The target, a DUF3253 domain-containing protein from Pyrenophora, posed a problem of mixed chemistry. Its site set leucine, methionine and aromatic side chains beside acidic residues and exposed backbone groups, so a binder had to cover greasy surface without stranding polar atoms away from water. No binding was measured; all structures and effects here came from a predictive model.

Target sequence: MFLSNYFALPRRLGALASGDWLYAMALDDAQREVILRHADRLLSTRAWPKTICPSEIARALSRQELETLDASEWRDTMDAIRELVWEKRAAGEVEVMQKGQLVEAESLEHVRGPIRVRNIKK

Starting minibinder, 64 residues: SEEELRKYAESQGLDEKKFKMLVRFRDNLEKFASEEEFLSKNPKAAKAFIKEKIEQLAEKLKKQ

Here is the predicted structure of the unmutated complex.
């Protein structure tokens, strides 16, 4: 955990400069784990080439998990989830798609509208 | 300080939950700046960077 954060520091400075990871940076370790646990489960069980949307992750959160996230309801978590998905994309773990096409944007701020996500094909 | 950040959040119309997000964000960003090679060696730049990012997150939170 600490080593993975250290390894990602140069990329995070560039991403923070561009406005990415603002919501993700507002999370503590427990909050990140709650979101990532559901993301990893949904991504690993969705048969490739099928995708999930970030709202599937948000809607999987229990009431207790929403309280951990200081969220009144699942929609409050969507921006943080989108940024964590983008972080996984930057790490080469997932693909992000819109309208059936891979998103080629360099920054999440330039991505408008709903996204779909799937694990990288192995 | 946390009190100054609370007054700032109130001036931006942010509720208590969004204020809590700003507090965690600032704390995490200060830790990040203390560990980042350039920012840790340039305190004035780090302070300006943190201020700018707090303002950016606050603006996004106002639009929710």
């Amino acid at each position: 955990m600490f080593l993975s954060n250290y390894f990602a520091l140069p990329r995070r400075l560039g991403a923070l400069a561009s406005g990415d990871w603002l919501y993700a940076m507002a999370l503590d370790d427990a909050q990140r784990e709650v979101i990532l646990r559901h993301a990893d489960r949904l991504l690993s069980t969705r048969a490739w080439p099928k995708t999930i949307c970030p709202s599937e992750i948000a809607r999987a959160l229990s009431r207790q998990e929403l309280e951990t996230l200081d969220a009144s309801e699942w929609r409050d978590t969507m921006d943080a989830i989108r940024e964590l998905v983008w972080e996984k994309r930057a790490a080469g773990e997932v693909e992000v798609m819109q309208k059936g096409q891979l998103v080629e944007a360099e920054s999440l701020e330039h991505v408008r509208g709903p996204i779909r996500v799937r694990n990288i094909k192995k | 300080s946390e009190e100054e950040l609370r007054k700032y959040a109130e001036s931006q119309g942010l509720d208590e939950k969004k204020f809590k997000m700003l507090v965690r964000f600032r704390d995490n960003l200060e830790k990040f700046a203390s560990e980042e090679e350039f920012l840790s060696k340039n305190p004035k730049a780090a302070k300006a960077f943190i201020k700018e990012k707090i303002e950016q997150l606050a603006e996004k939170l106002k639009k929710q």

The binder faced the site mainly through its second and fourth helices. Every mutation was made in the binder, on the best design so far, and judged against that design.

For the first mutant, glutamate 36 to serine, the predicted strength of binding stayed about the same. This loop glutamate had only grazed the target's Leu13, and serine made no lasting contact, so little seemed to be at stake. The starting design was retained.

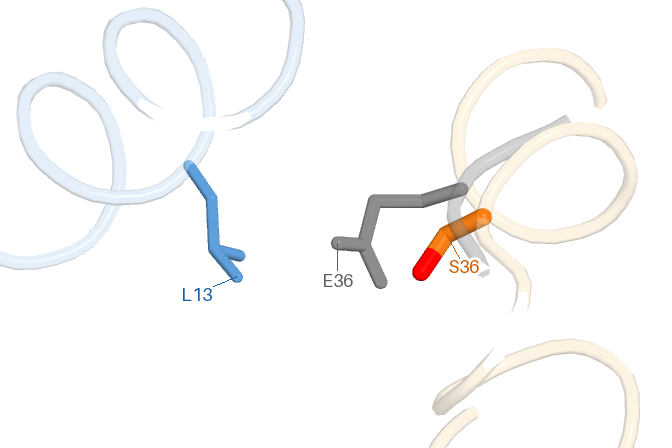
Glutamate 36 to serine near target Leu13, with the old side chain gray, the new one orange and target residues blue. In every panel, a dashed line is a polar contact in that particular model; the description keeps to bonds found in a majority of the models.

Changing arginine 24 to serine gave a loss of predicted affinity. From helix 2, the arginine had hydrogen-bonded to the target's Ala26 backbone and Gln31 and formed a salt bridge with its Asp70. Serine, short and uncharged, presumably could not span those partners. The model could not place the mutant reliably, and it was dropped.

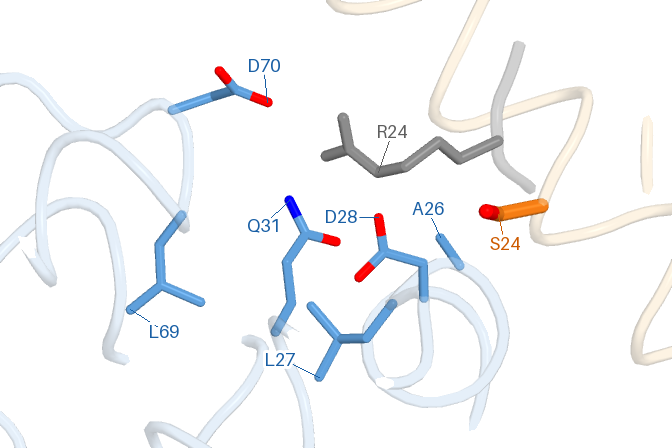
Arginine 24 to serine, with target Ala26, Gln31 and Asp70.

With lysine 60 changed to tryptophan, affinity was expected to fall sharply. The lysine, in helix 4, had lain against the target's Leu22 and Tyr23, while the mutant had no dependable binding geometry. A rigid double ring may not have fitted where a flexible chain did. Lysine stayed.

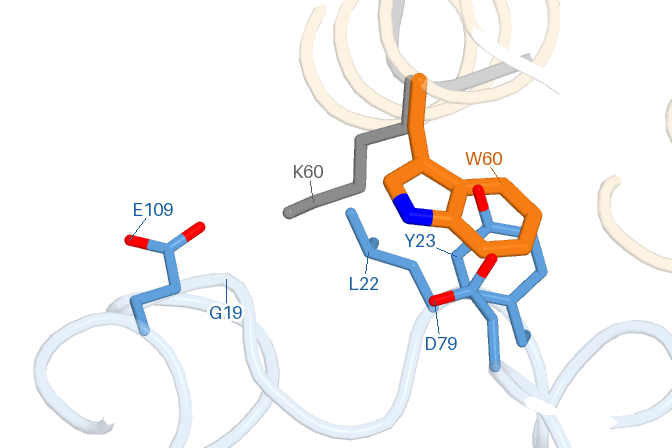
Lysine 60 to tryptophan, overlaid on the earlier pose, with target Leu22 and Tyr23.

Asparagine 28 to alanine, together with glutamate 36 to glutamine, seemed to diminish predicted affinity greatly. The helix 2 asparagine had rested on the target's Met25 and hydrogen-bonded to the backbone there and at Leu27, bonds that an alanine side chain cannot make. That was the likelier cause, given the glutamate's marginal contact, but the mutations were not separated and the resulting pose was uncertain. Neither was kept.

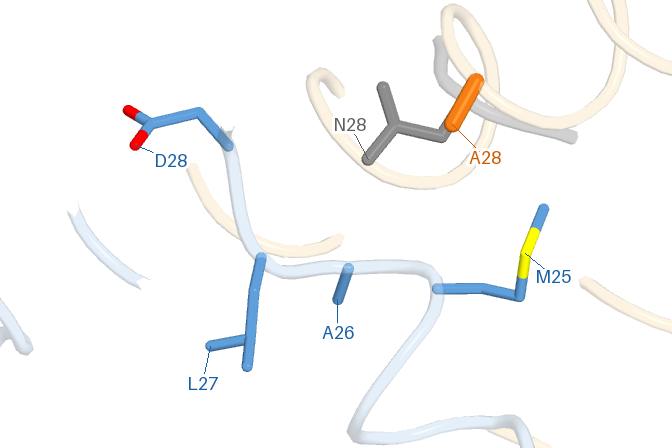
Asparagine 28 to alanine, with target Met25 and Leu27.

For the mutant combining methionine 21 to phenylalanine with phenylalanine 49 to arginine, computed binding weakened drastically. The methionine, in helix 2, had touched the target's Tyr23, and the phenylalanine, in helix 4, had covered its Leu13 and Leu16. A stiffer ring at the first position or a charge among leucines at the second could have been responsible. No credible pose emerged, and both were discarded.

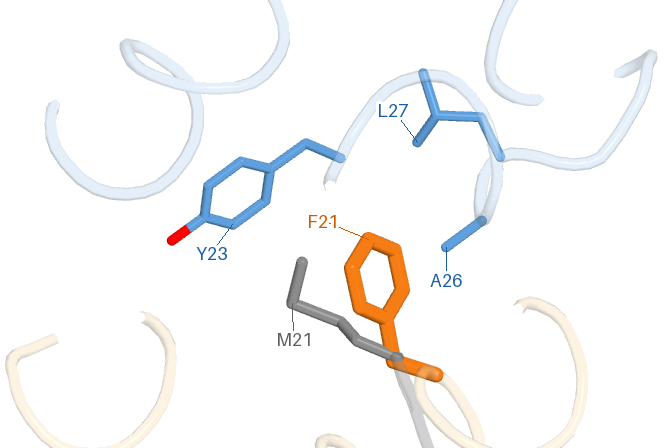
Methionine 21 to phenylalanine, with target Tyr23 and Ala26.

Leucine 61 to methionine brought a loss of predicted affinity. Methionine settled against the target's Tyr23, which the helix 4 leucine had only brushed. Binder Lys60 also gained a salt bridge to target Glu83, while binder Lys17 stopped resting on target Asp70. These contacts did not clearly explain the loss. Leucine was retained.

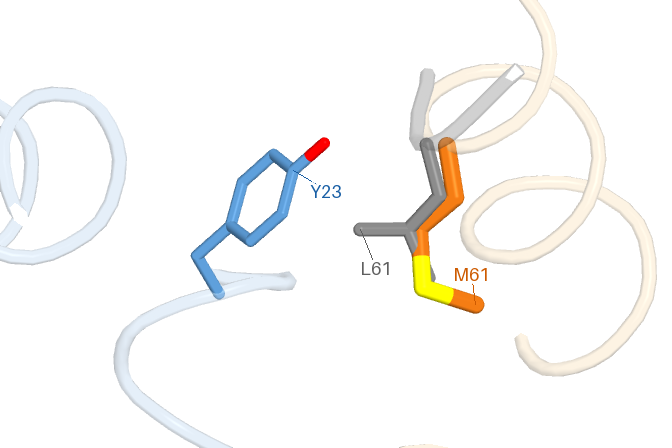
Leucine 61 to methionine beside target Tyr23.

When leucine 57 became lysine, expected affinity decreased steeply. This helix 4 leucine had nestled against the target's Leu22 and Tyr23, where a charged group would probably pay heavily for shedding water. The mutant could not be positioned with confidence and was set aside.

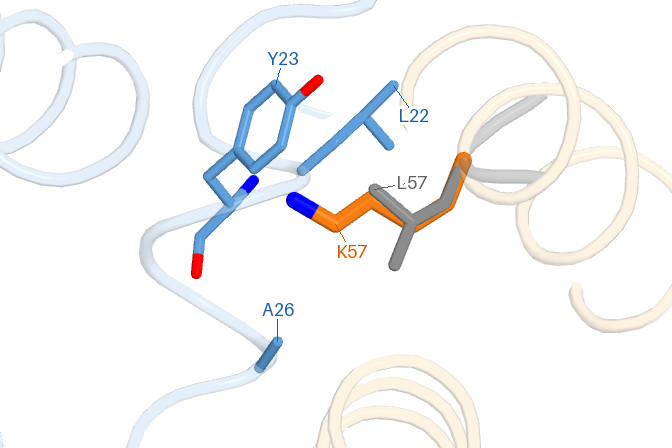
Leucine 57 to lysine, overlaid on the earlier pose, with target Leu22 and Tyr23.

Glutamate 36 to phenylalanine seemed to leave predicted affinity intact. The ring reached the target's Leu9 and Leu13, and binder Phe32 added contacts with target Trp21 and Met25. Extra nonpolar contact at this edge evidently brought no net benefit, and the starting design remained the best so far.

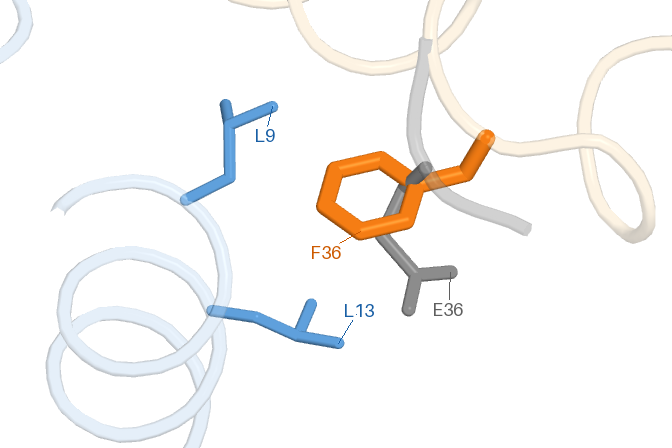
Glutamate 36 to phenylalanine, with target Leu9 and Leu13.

For asparagine 28 to glutamine, the modelled strength of binding shrank greatly, and the pose became unreliable. Glutamine kept the amide but carried it one carbon farther out, which may have spoiled the hydrogen bonds to the target's Met25 and Leu27 backbone. It was not adopted.

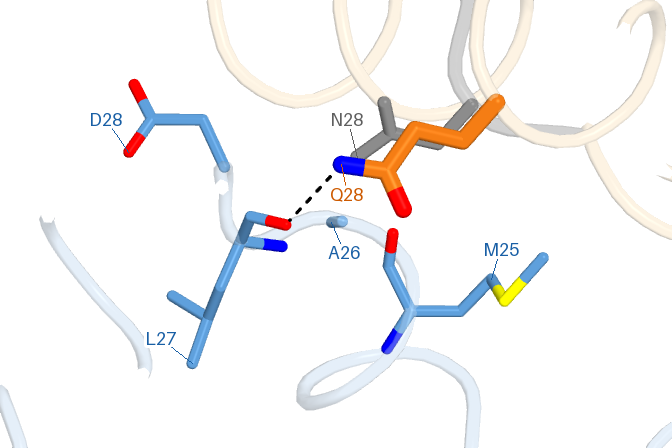
Asparagine 28 to glutamine, with target Met25 and Leu27.

Asparagine 28 to leucine produced a large predicted loss. Leucine is close to asparagine in size and shape, but its side chain cannot hydrogen-bond to the target backbone, so shape alone appeared insufficient. With its placement unresolved, this mutant was dropped.

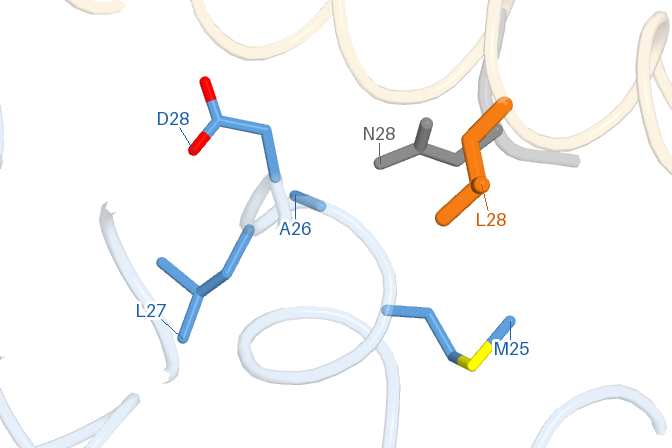
Asparagine 28 to leucine, with target Met25, Ala26 and Leu27.

With leucine 57 changed to glutamate, affinity was expected to drop severely, and no trustworthy complex was found. Charges of both signs had now fared badly against the target's Leu22 and Tyr23, suggesting a need for nonpolar surface there. Leucine stayed.

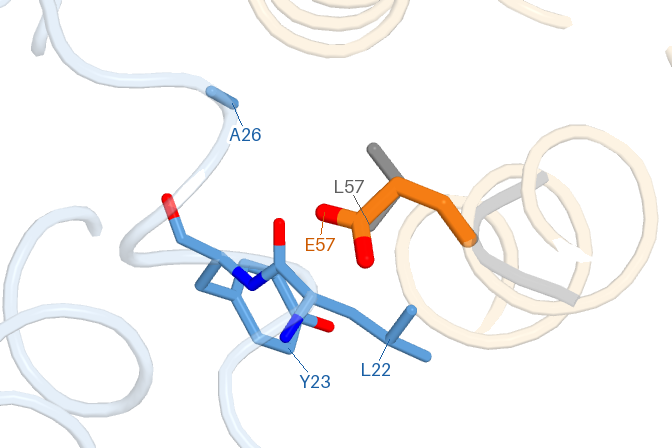
Leucine 57 to glutamate, overlaid on the earlier pose, with target Leu22 and Tyr23.

Glutamine 64 to phenylalanine appeared to diminish predicted affinity. The terminal glutamine had hydrogen-bonded to the target's Tyr23 and Asp79; the ring instead lay against its Tyr23, Leu69 and Asp76, and the binder shifted. Binder Met21 and Arg24 found new packing, but Arg24 lost its bonds to target Gln31 and Asp70, and binder Lys17 lost its bond to target Ser72. Trading polar links for packing was apparently unfavorable, and glutamine was kept.

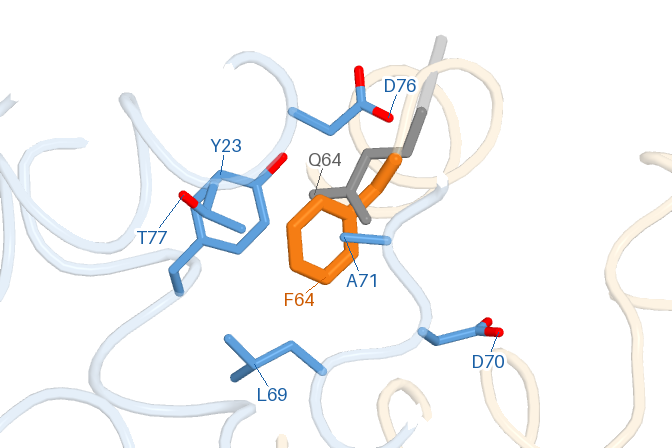
Glutamine 64 to phenylalanine, with the old binder overlaid on the new pose, near target Tyr23, Leu69 and Asp76.

For asparagine 28 to methionine, computed binding was far weaker. Flexibility and a nonpolar match to the target's Met25 seemingly could not replace the backbone hydrogen bonds. The pose was indeterminate, and the mutation was discarded.

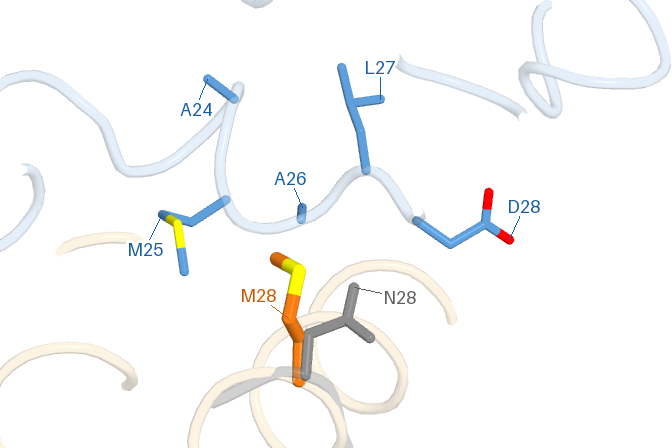
Asparagine 28 to methionine, with target Met25 and Leu27.

Aspartate 27 to lysine gave a gain in predicted affinity. Neither residue at this helix 2 position made a persistent target contact, so contacts did not explain it. Reversing the charge might have suited the target's acidic residues from a distance, or steadied the binder. This mutant became the best design so far.

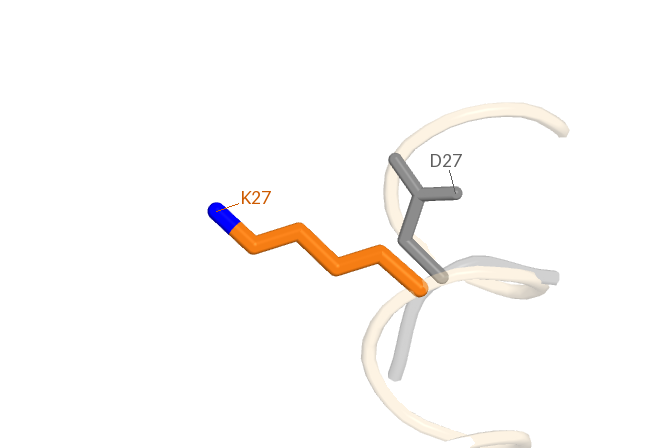
Aspartate 27 to lysine, with no target residue near enough to be drawn.

When asparagine 28 became isoleucine in that design, expected affinity fell a long way. The branched hydrocarbon offered the target's Met25 and Leu27 backbone no hydrogen-bonding partner, probably the same shortcoming as leucine's. The model settled on no firm arrangement, and asparagine stayed.

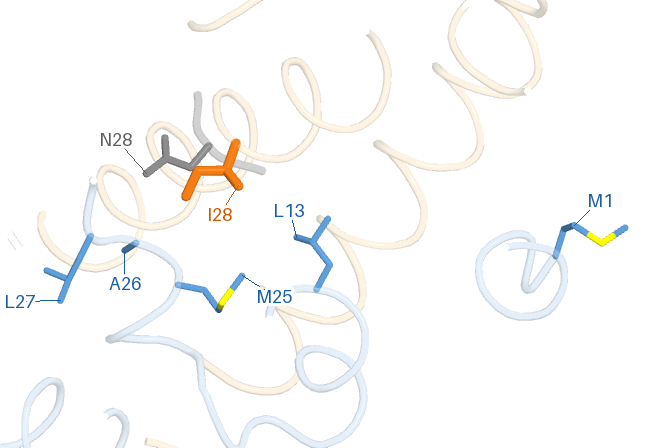
Asparagine 28 to isoleucine, with target Met25 and Leu27.

Lysine 53 to arginine, paired with leucine 57 to glutamate, seemed to cut predicted affinity severely. The helix 4 lysine had hydrogen-bonded to the backbone of the target's Leu16 and Ala17, and the mutant had no reliable pose. Because the glutamate alone had been similarly damaging earlier, the arginine could not be judged. Both were dropped.

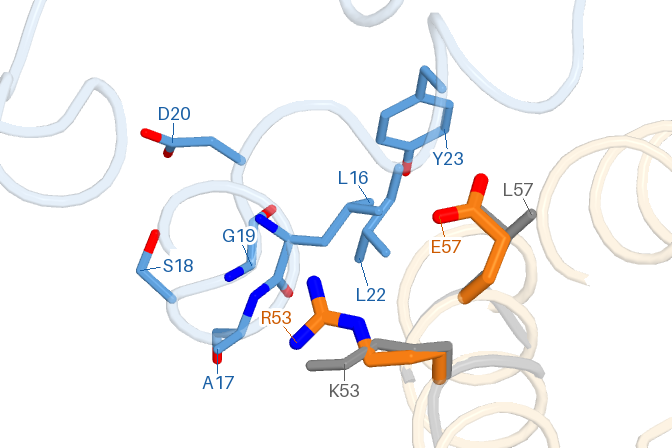
Lysine 53 to arginine and leucine 57 to glutamate, overlaid on the earlier pose, with target Leu16, Ala17, Leu22 and Tyr23.

For asparagine 28 to lysine, the predicted strength of binding declined steeply, leaving the geometry in doubt. Lysine can donate hydrogen bonds, but its long, charged chain presumably could not reproduce the short amide's fit to the target backbone. It was not kept.

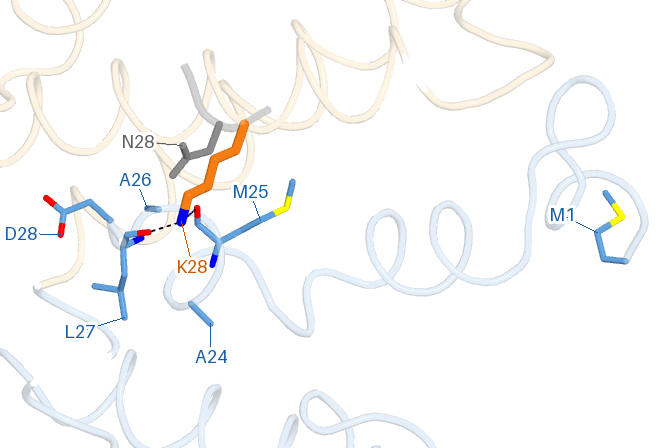
Asparagine 28 to lysine, with target Met25, Ala26 and Leu27.

Phenylalanine 25 to leucine with serine 34 to glutamate, both in helix 2, yielded a predicted gain. Leucine kept the ring's contacts with the target's Met25 and Ala26 but not with its Leu22, which binder Lys53 now touched. Binder Arg24 added packing against target Ala26, and binder Glu36 left target Leu13. Position 34 made no regular target contact before or after. A smaller side chain may have eased the fit, or glutamate may have stabilized the helix; neither was tested alone. Both were carried forward.

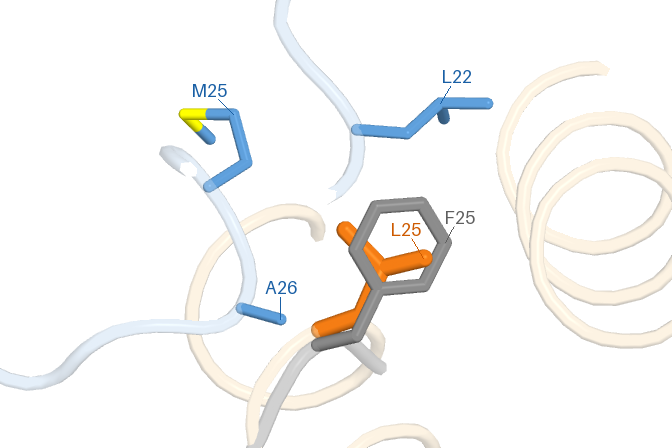
Phenylalanine 25 to leucine, with target Leu22, Met25 and Ala26.

With glutamate 36 changed to asparagine, affinity was expected to increase. The glutamate now only skimmed the target's Leu9, and asparagine held no stable contact, yet binder Leu29, Phe49 and Lys53 all gained contact with target Trp21. The effect was probably indirect, perhaps through loop shape, and may have depended on the mutations already adopted, since serine and phenylalanine had been neutral in the starting design. Asparagine was kept.

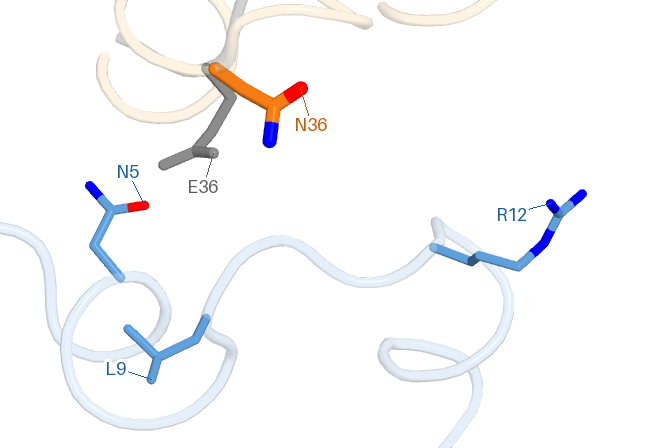
Glutamate 36 to asparagine, with target Asn5, Leu9 and Arg12.

That mutant was the best overall, with a confidently modelled interface and far better predicted binding than the start. It carried phenylalanine 25 to leucine, aspartate 27 to lysine, serine 34 to glutamate and glutamate 36 to asparagine.

Final sequence: SEEELRKYAESQGLDEKKFKMLVRLRKNLEKFAEENEFLSKNPKAAKAFIKEKIEQLAEKLKKQ

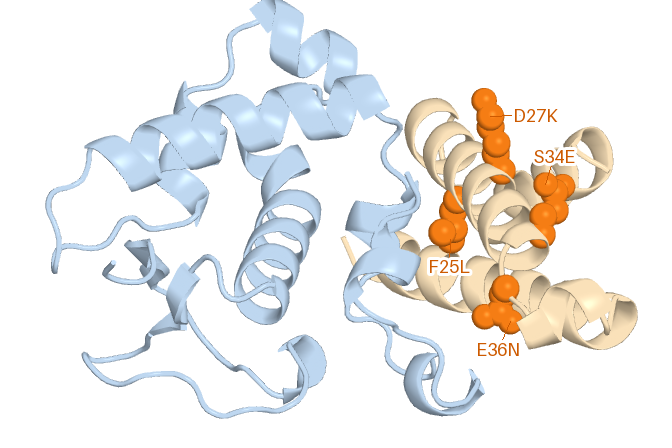
The final complex, with the target pale blue, the binder pale orange and the side chains that differ from the start as orange spheres.

The predictions favored precisely placed polar groups around a nonpolar center. The binder needed Asn28 against the target's Met25 and Leu27 backbone, where no replacement tried was tolerated, and nonpolar Leu57 against target Leu22 and Tyr23, with flexible Lys60 and Leu61 alongside. Long, cationic Arg24 was preferred for reaching target Ala26, Gln31 and Asp70, as was the Gln64 amide for target Tyr23 and Asp79. In the final model, binder Met21, Leu25, Leu29, Phe32 and Phe49 covered hydrophobic surface, and Lys17, Lys20 and Lys53 added polar links, though their individual worth was not isolated. The predictions argued against charge at binder position 57, a short side chain at 24, methionine at 61, and bulky rings at 60 or 64. The favorable mutations lay mostly outside direct contact, with lysine at 27 and asparagine at 36 preferred while the central anchors stayed in place.